Student: The target is a DUF4142 domain-containing protein from Pseudomonadota.

Target sequence: MQKTKTLKGLLVASAVAAMFSTAGVQAETAKSTTQNEAAGQTTSGAKLSAGDEKALKDMAQADINEVAAAKIALEKAQNSDVKAFAQKMVDDHSAALSKVQAVAQQKGVTLPTEPDAKHKAMAAKLEKESGDAFDKQYMENAGTKDHKMVLSKLQSDAKKIKDADVKALADAHTPVVEEHLKSAEQMSKHSGK

Starting nanobody sequence: QVQLVESGGGLVQAGGSLRLSCAASGRTYSTNAMGWFRRAPGKEREFVATINLIGGSTFYTDSVKGRFTISRDHAKNTVSLQMNSLRPEDTAVYYCAAVEKFVGITDDTEYPYWGQGTRVTVSA

Predicted structure:
């Protein structure tokens, strides 16, 4: 019953994930496999660095955290602009997460599959709130605060990315996160009206 | 608290088709992947299919690939299992399950939410 989440999660996302998780004896039978250029692994000759893996994991974690919070907001937010923001968070971060998961599967990296402890705690608080208090807490935390932290982490992680596919993911995430932050900040400026 | 209710089970002849449905209610926003499992008479519960509710990725056990299709309907909070080319070996109670994780899981011990099951009988 052990550790199966990580392995089984990779199997659900991948038809061949097992080959990536256990190196070993496939060098002979899978001669033109993931270690070769034949199967379309552009980086198969170079292993992911710790910086590449951290960037993948951090991007997945951020996307998961935002989707989880946004799904609560779609259910509970009162303000139509907050609901529209939440819908955009689900759409954008779900699309981003799917791309991160595909690259991680291709590279044999295990990703987080649930919100981290901080964001589980935030979700629990949001579920107890309603009305204007909910809207305010959601926009301040998931809207503004989290996007500022994610943008800073993307910038920091980008300095250590060596893999071209991982870099492309980070480059795609950055403007999306910047747009989300700008939108959240603009909504705060207009809430007094 | 997510509640799952399966429907669509019944008796069908070998080679026939059935469509199972799983309706989710309650705090459905907390679930991000769903799956179908089955228990044949005298056997342990086994994985059949999963779907990631984020992105729509699916995964199937080998014995059902090409015959079964898992799908979802966002508007109705339902997940369906289309079962074609049914065989007597597909006879089982079919269970819907849901998990909060953002990826479908084949290990049934990872699922906190389960339906009551719907019986499928495939006669020779």
């Amino acid at each position: 019953m052990q550790k199966t989440k990580t392995l089984k999660g990779l199997l659900v996302a991948s038809a061949v994930a097992a080959m990536f998780s256990t190196a070993g004896v496939q060098a002979e039978t899978a001669k033109s496999t993931t270690q070769n250029e034949a199967a379309g692994q552009t980086t198969s000759g170079a292993k992911l660095s710790a910086g590449d893996e951290k960037a993948l994991k951090d991007m997945a974690q951020a996307d998961i955290n935002e989707v989880a919070a946004a799904k609560i907001a779609l259910e509970k937010a009162q303000n139509s602009d907050v609901k529209a923001f939440a819908q955009k968070m689900v759409d954008d971060h779900s699309a981003a997460l799917s791309k991160v998961q595909a690259v991680a599967q291709q590279k044999g990296v295990t990703l987080p599959t649930e919100p981290d402890a901080k964001h589980k705690a935030m979700a629990a608080k949001l579920e107890k709130e309603s009305g204007d208090a909910f809207d305010k807490q959601y926009m301040e935390n998931a809207g503004t605060k989290d996007h500022k932290m994610v943008l800073s982490k993307l910038q920091s992680d980008a300095k250590k990315i060596k893999d071209a596919d991982v870099k492309a993911l980070a480059d795609a995430h950055t403007p999306v996160v910047e747009e989300h932050l700008k939108s959240a900040e603009q909504m705060s400026k207009h809430s007094g009206k | 608290q997510v509640q799952l209710v399966e429907s669509g089970g019944g008796l069908v002849q070998a080679g026939g088709s059935l469509r199972l449905s799983c309706a989710a209610s309650g705090r459905t926003y907390s679930t991000n992947a769903m799956g179908w499992f089955r228990r044949a008479p005298g056997k342990e519960r086994e994985f059949v299919a999963t779907i990631n509710l984020i992105g729509g990725s699916t995964f199937y056990t080998d014995s059902v690939k090409g015959r079964f299709t898992i799908s979802r309907d966002h508007a109705k909070n339902t997940v369906s299992l289309q079962m074609n080319s049914l065989r007597p070996e597909d006879t089982a109670v079919y269970y819907c399950a849901a998990v909060e994780k953002f990826v479908g899981i084949t290990d049934d011990t990872e699922y906190p939410y389960w339906g009551q099951g719907t019986r499928v009988t495939v006669s020779a």

Tutor: All the structures and binding outcomes we discuss are computed predictions, not measurements.

Student: The first mutant of the nanobody has glutamate in place of Tyr29 and phenylalanine in place of Ile54. What happens?

Tutor: Counting sequentially along each chain, Tyr29 in CDR1 rests against the target's Lys71, Ile72 and Glu75, and Ile54 in CDR2 against its Ser94. The pair is predicted to weaken binding greatly. No reliable pose emerges, and neither mutation can be blamed alone. The starting nanobody remains the parent sequence, on which the next mutant is built.

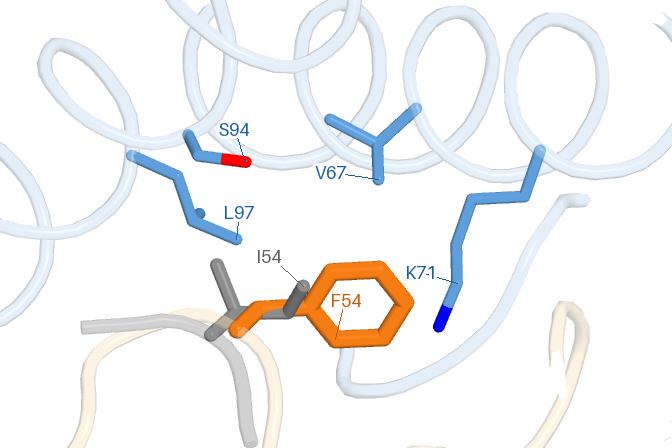
Phenylalanine in place of Ile54, overlaid on the earlier pose, with the old side chain gray, the new one orange and target Val67, Lys71, Ser94 and Leu97 blue. Each close-up shows one of several predicted models, with close polar atoms joined by dashes; some don't hold up in repeat predictions, and the text doesn't count them.

Student: What about proline in place of Asp107?

Tutor: This CDR3 aspartate only grazes target Met1, yet predicted binding becomes far weaker, with no dependable pose. So faint a contact doesn't explain that; proline may restrict the loop's shape.

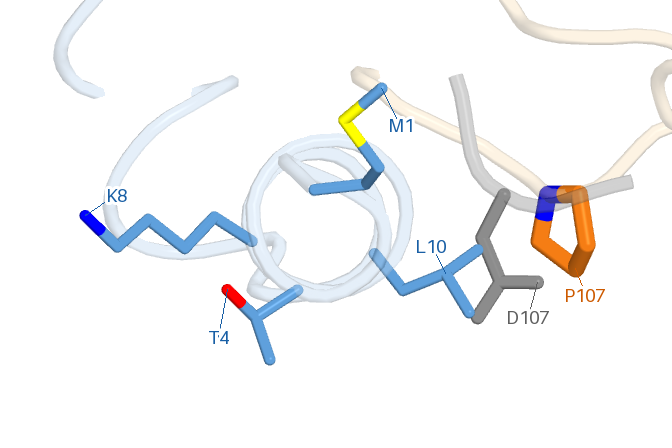
Proline in place of Asp107, near target Met1, Thr4, Lys8 and Leu10.

Student: And serine in place of Lys101?

Tutor: Lys101, in CDR3, lies against target Thr113. Serine is predicted to weaken binding sharply. The nanobody can no longer be placed with confidence, perhaps because serine is too short to supply lysine's packing.

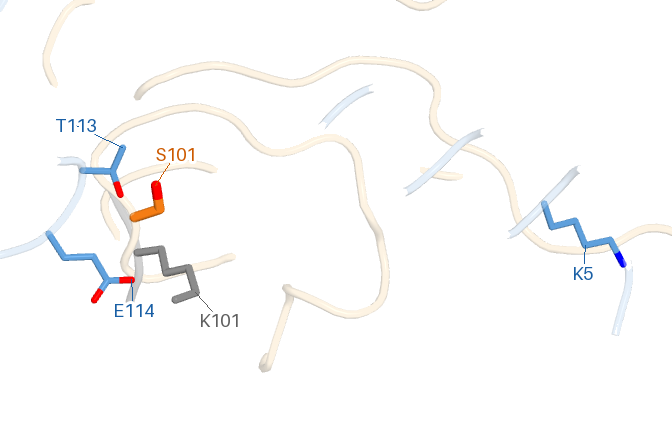
Serine in place of Lys101, near target Lys5, Thr113 and Glu114.

Student: How does isoleucine in place of Thr31 fare?

Tutor: Thr31, in CDR1, hydrogen-bonds through its backbone to target Lys71. The mutation is predicted to strengthen binding and enters the parent sequence. The nanobody shifts but keeps that same bond, so the contacts leave the gain unexplained.

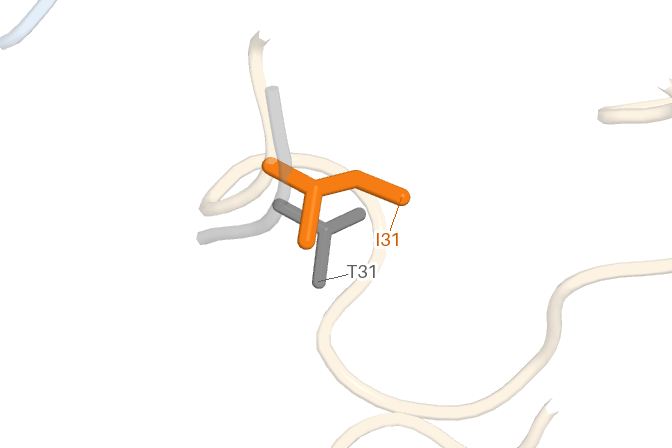
Isoleucine in place of Thr31, with no target residue close enough to draw.

Student: Suppose we have asparagine in place of Ile54 and threonine in place of Ile105?

Tutor: Ile54 now sits against target Val67 and Ser94, while Ile105 in CDR3 has no stable partner. Together the mutations are predicted to strengthen binding, and both are kept. In the adjusted pose, Asn54 brushes target Val67, Lys71 and Ser94, and Thr105 hydrogen-bonds to the backbone of target Gly9. Threonine's hydroxyl may help, though the two effects can't be separated.

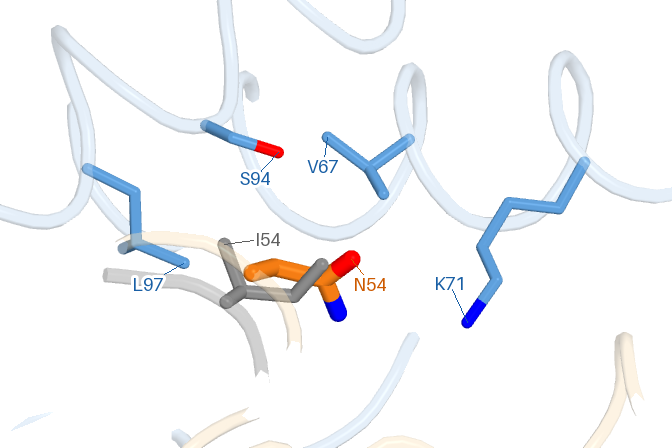
Asparagine in place of Ile54, near target Val67, Lys71, Ser94 and Leu97.

Student: What does phenylalanine in place of Ser57 do?

Tutor: Ser57, in CDR2, just reaches target Ser98. Binding is predicted to weaken, so serine stays. The ring meets target Ala102, and the nanobody's Phe102 gains contact with target Leu97. Added contacts are evidently no guarantee, and these don't account for the loss.

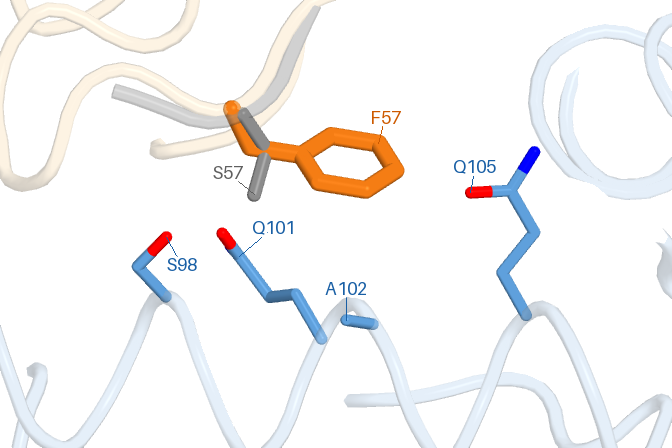
Phenylalanine in place of Ser57, with the old binder overlaid on the new pose, near target Ser98, Gln101, Ala102 and Gln105.

Student: And aspartate in place of Phe59?

Tutor: In this parent sequence, Phe59 of CDR2 has no consistent target contact. Predicted binding is essentially unchanged. The pose moves, but aspartate finds no partner either, which may explain the tolerance. Phenylalanine stays.

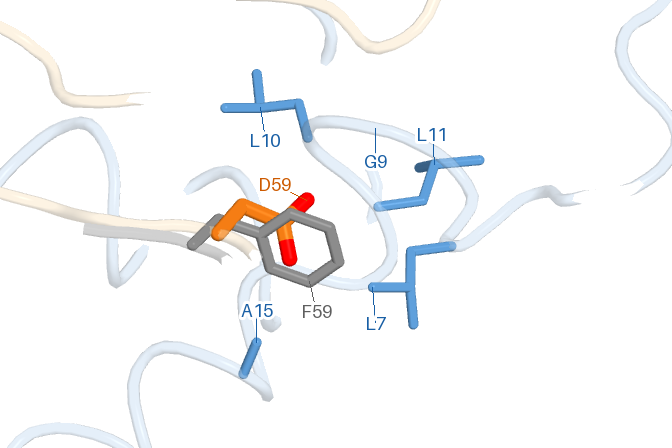
Aspartate in place of Phe59, near target Leu7, Gly9, Leu10, Leu11 and Ala15.

Student: What follows from isoleucine in place of Gly55?

Tutor: Gly55, in CDR2, skims Ser94 and Ser98 on a target helix. Isoleucine is predicted to strengthen binding and is carried forward. It settles against Ser94, and as the pose shifts, the nanobody's Asn54 hydrogen-bonds to target Lys71, while its Lys101 and Phe102 meet target Thr113 and Leu97, respectively. The added side chain plausibly fills a gap and seats the other loop residues better.

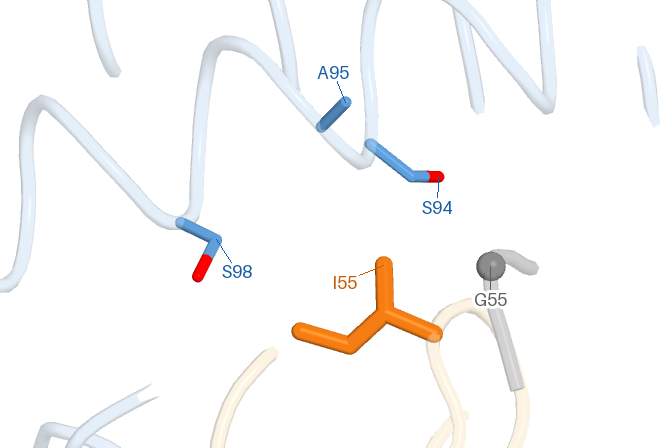
Isoleucine in place of Gly55, near target Ser94, Ala95 and Ser98.

Student: How about leucine in place of Asn54?

Tutor: Asn54 both leans on target Lys71 and hydrogen-bonds to it. This mutant is predicted to weaken binding and is set aside. Leucine contacts target Val67, Lys71 and Ser94 in a shifted pose, and the nanobody's Tyr29 gains a backbone hydrogen bond to Lys71. Leucine is close to asparagine in size but lacks its amide, suggesting that the polar bond matters more here than extra packing.

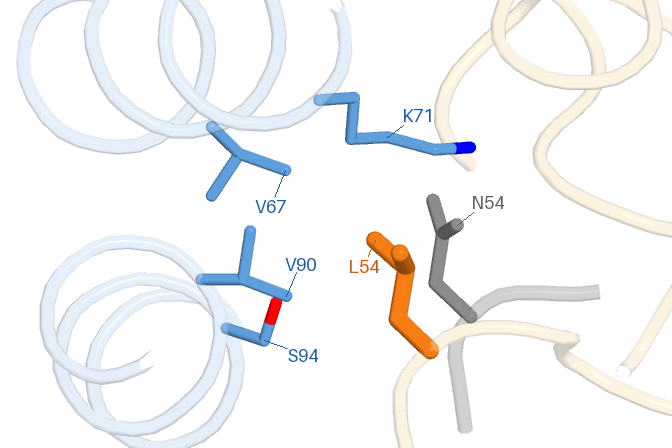
Leucine in place of Asn54, near target Val67, Lys71, Val90 and Ser94.

Student: What happens with aspartate in place of Thr109?

Tutor: Thr109, in CDR3, makes glancing contact with target Lys8. Modelled binding holds about level, and threonine is retained. The pose changes and aspartate forms a salt bridge with target Lys5, but pairing with a loop lysine may scarcely repay the cost of shedding water.

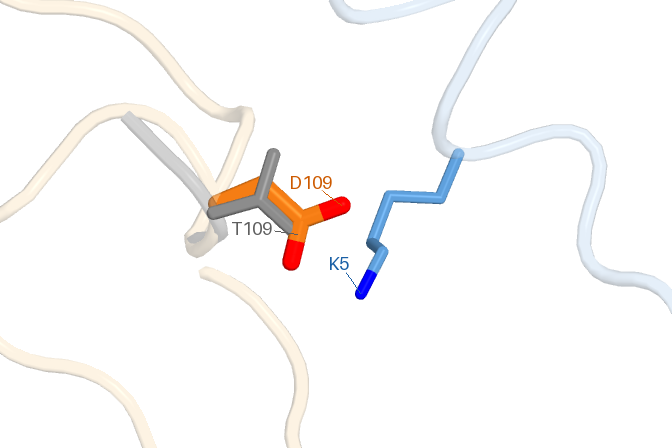
Aspartate in place of Thr109, with the old binder overlaid on the new pose, near target Lys5.

Student: And arginine in place of Tyr29?

Tutor: Tyr29 now lies across target Lys71, Ile72, Glu75 and Glu127, hydrogen-bonding to Glu127. Arginine is predicted to weaken binding severely, so tyrosine stays. In the altered pose, arginine still contacts Lys71, Ile72 and Glu75, bonds through its backbone to Lys71, and forms salt bridges with both glutamates. This patch seems to need the aromatic ring's shape more than a complementary charge.

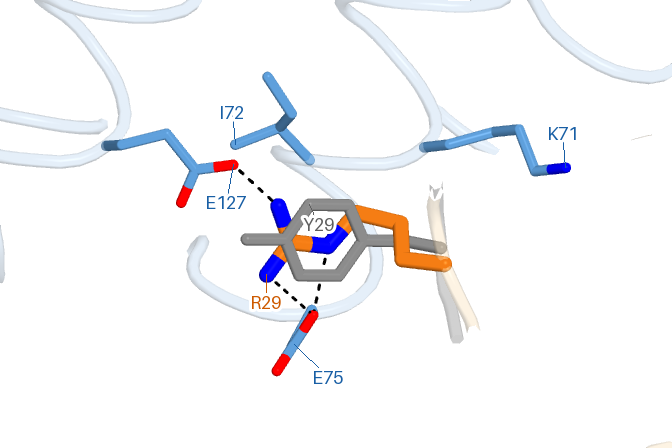
Arginine in place of Tyr29, near target Lys71, Ile72, Glu75 and Glu127.

Student: What of tyrosine in place of Asn54, with arginine in place of Asp108?

Tutor: Asn54 holds target Lys71, while Asp108 in CDR3 has no lasting contact. Predicted binding falls steeply, and the parent sequence stands. There is no trustworthy pose to inspect. A ring may crowd position 54, as the earlier phenylalanine might have, but each came with another mutation.

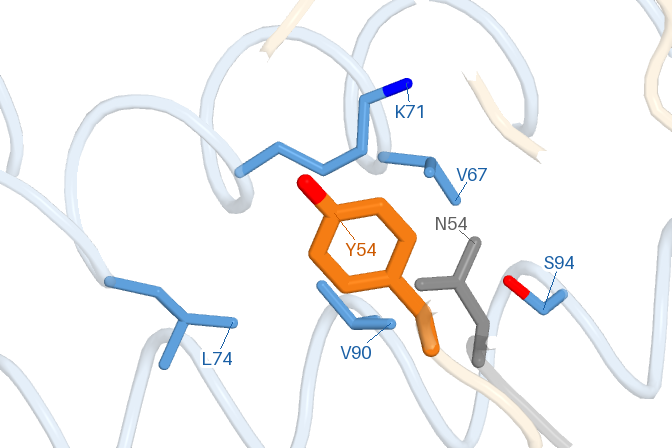
Tyrosine in place of Asn54, near target Val67, Lys71, Leu74, Val90 and Ser94.

Student: Then valine in place of Ile31, with arginine in place of Lys101?

Tutor: Ile31 has its backbone bond to target Lys71, and Lys101 rests on target Thr113 and Glu114. These conservative mutations are predicted to weaken binding, and neither is kept. As the nanobody moves, Val31 preserves the bond, while Arg101 keeps Thr113 but loses Glu114. That loss may contribute, though valine could also be responsible.

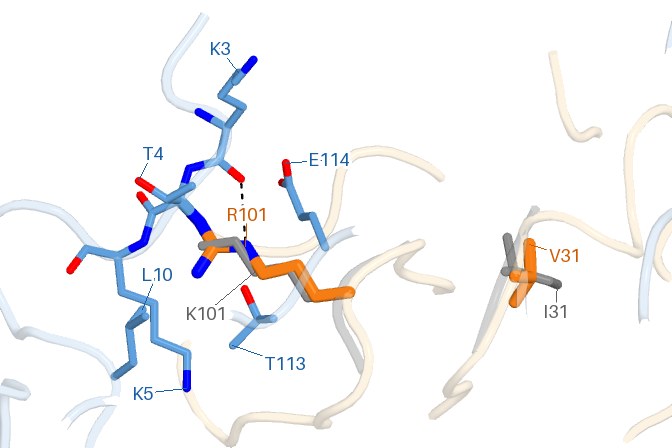
Arginine in place of Lys101 and valine in place of Ile31, with the old binder overlaid on the new pose and target residues including Lys5, Thr113 and Glu114.

Student: What about histidine in place of both Phe102 and Gly104?

Tutor: In CDR3, Phe102 nestles among target Ile64, Val67, Ala68, Leu97 and Thr113, its backbone hydrogen-bonding to target Gln101 and the backbone of Thr113. Gly104 hardly reaches target Leu11. The mutant is predicted to weaken binding and is dropped. His102 keeps all those contacts except Ala68, and His104 meets target Val12 and bonds backbone to backbone with target Ala13. The shifted nanobody also brings its Asn54 against target Val90 and its Phe59 against Val12. The largely hydrophobic pocket probably prefers phenylalanine, but the mutations aren't isolated.

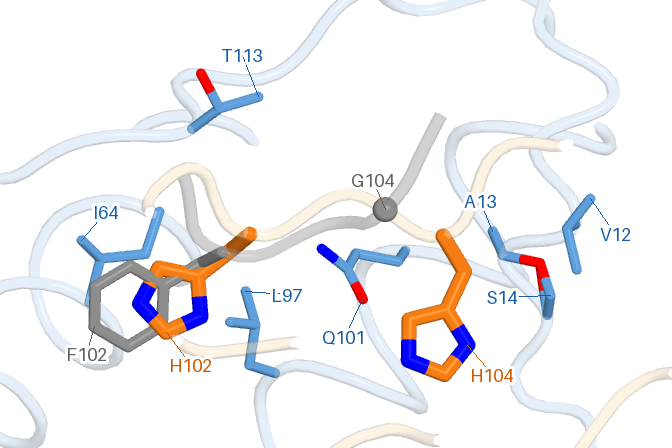
Histidine in place of Phe102 and Gly104, near target Val12, Ala13, Ile64, Leu97, Gln101 and Thr113.

Student: How do isoleucine in place of Asn54 and glutamate in place of Asp108 fare?

Tutor: Again, Asn54 bonds to target Lys71 and Asp108 lacks a regular partner. Binding is predicted to weaken greatly, so both remain. Ile54 touches target Lys71 and Ser94 without the hydrogen bond. The nanobody's Ile55 slides from target Ser94 to Ser98, and its Lys101 and Phe102 lose target Thr113 and Leu97, respectively. This fits the idea that Asn54 helps set the pose, although Glu108 may share the blame.

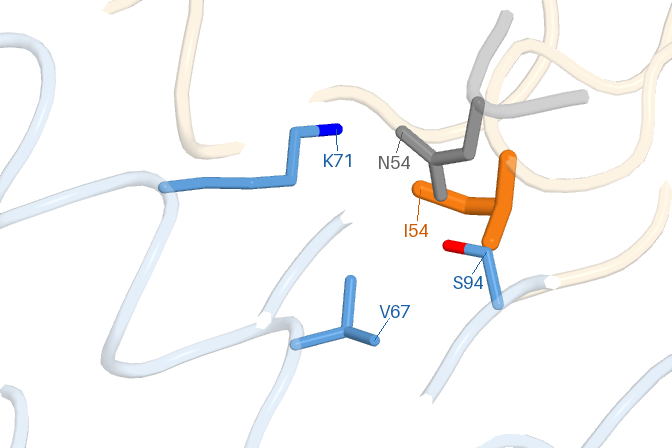
Isoleucine in place of Asn54, near target Val67, Lys71 and Ser94.

Student: And arginine in place of Thr109?

Tutor: Thr109 still only brushes target Lys8. Predicted binding is much the same, and the parent sequence is retained. Arginine grazes target Thr4 in a shifted pose. With either charge tolerated, this position looks peripheral.

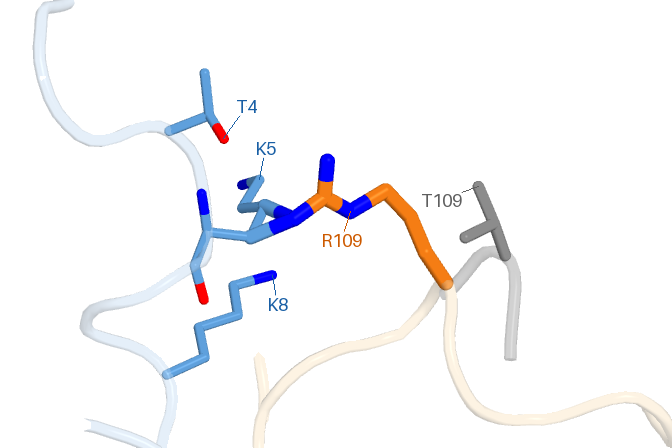
Arginine in place of Thr109, near target Thr4, Lys5 and Lys8.

Student: Which design comes out best overall?

Tutor: The one with isoleucine in place of Thr31, asparagine in place of Ile54, isoleucine in place of Gly55 and threonine in place of Ile105. It is predicted to bind far more strongly than the start, with a confidently modelled interface.

Final sequence: QVQLVESGGGLVQAGGSLRLSCAASGRTYSINAMGWFRRAPGKEREFVATINLNIGSTFYTDSVKGRFTISRDHAKNTVSLQMNSLRPEDTAVYYCAAVEKFVGTTDDTEYPYWGQGTRVTVSA

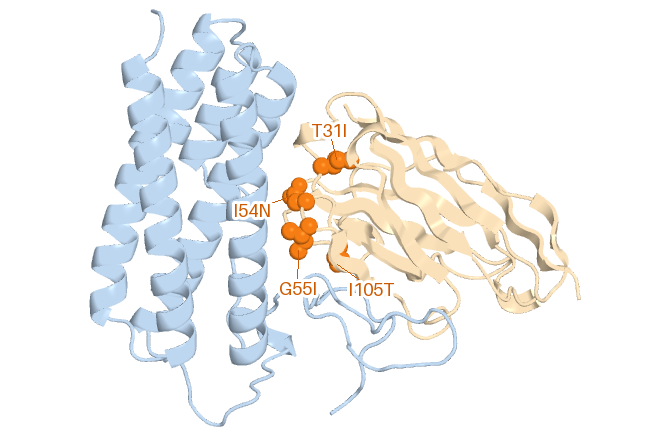
The whole final complex, with the target pale blue, the binder pale orange and the side chains that differ from the start as orange spheres.

Student: So what does this target want from a binder?

Tutor: The predictions favor aromatic anchors on the target's helices: the nanobody's Tyr29 across target Lys71, Ile72, Glu75 and Glu127, and probably its Phe102 in the pocket around target Ile64, Val67, Ala68 and Leu97. They favor hydrogen bonds to target Lys71, supplied by the nanobody's Asn32, Asn54 and the backbone of residue 31, where isoleucine outdoes threonine. The nanobody's Arg27 adds a salt bridge to target Glu127, though its value is untested.

They also favor a hydrophobic side chain at binder position 55 against target Ser94, lysine at 101 along target Thr113 and Glu114, and possibly a hydroxyl at 105 for the backbone of target Gly9. On the binder, they argue against charge at 29, hydrophobic or bulky replacements for Asn54, phenylalanine at 57, serine at 101 and proline at 107.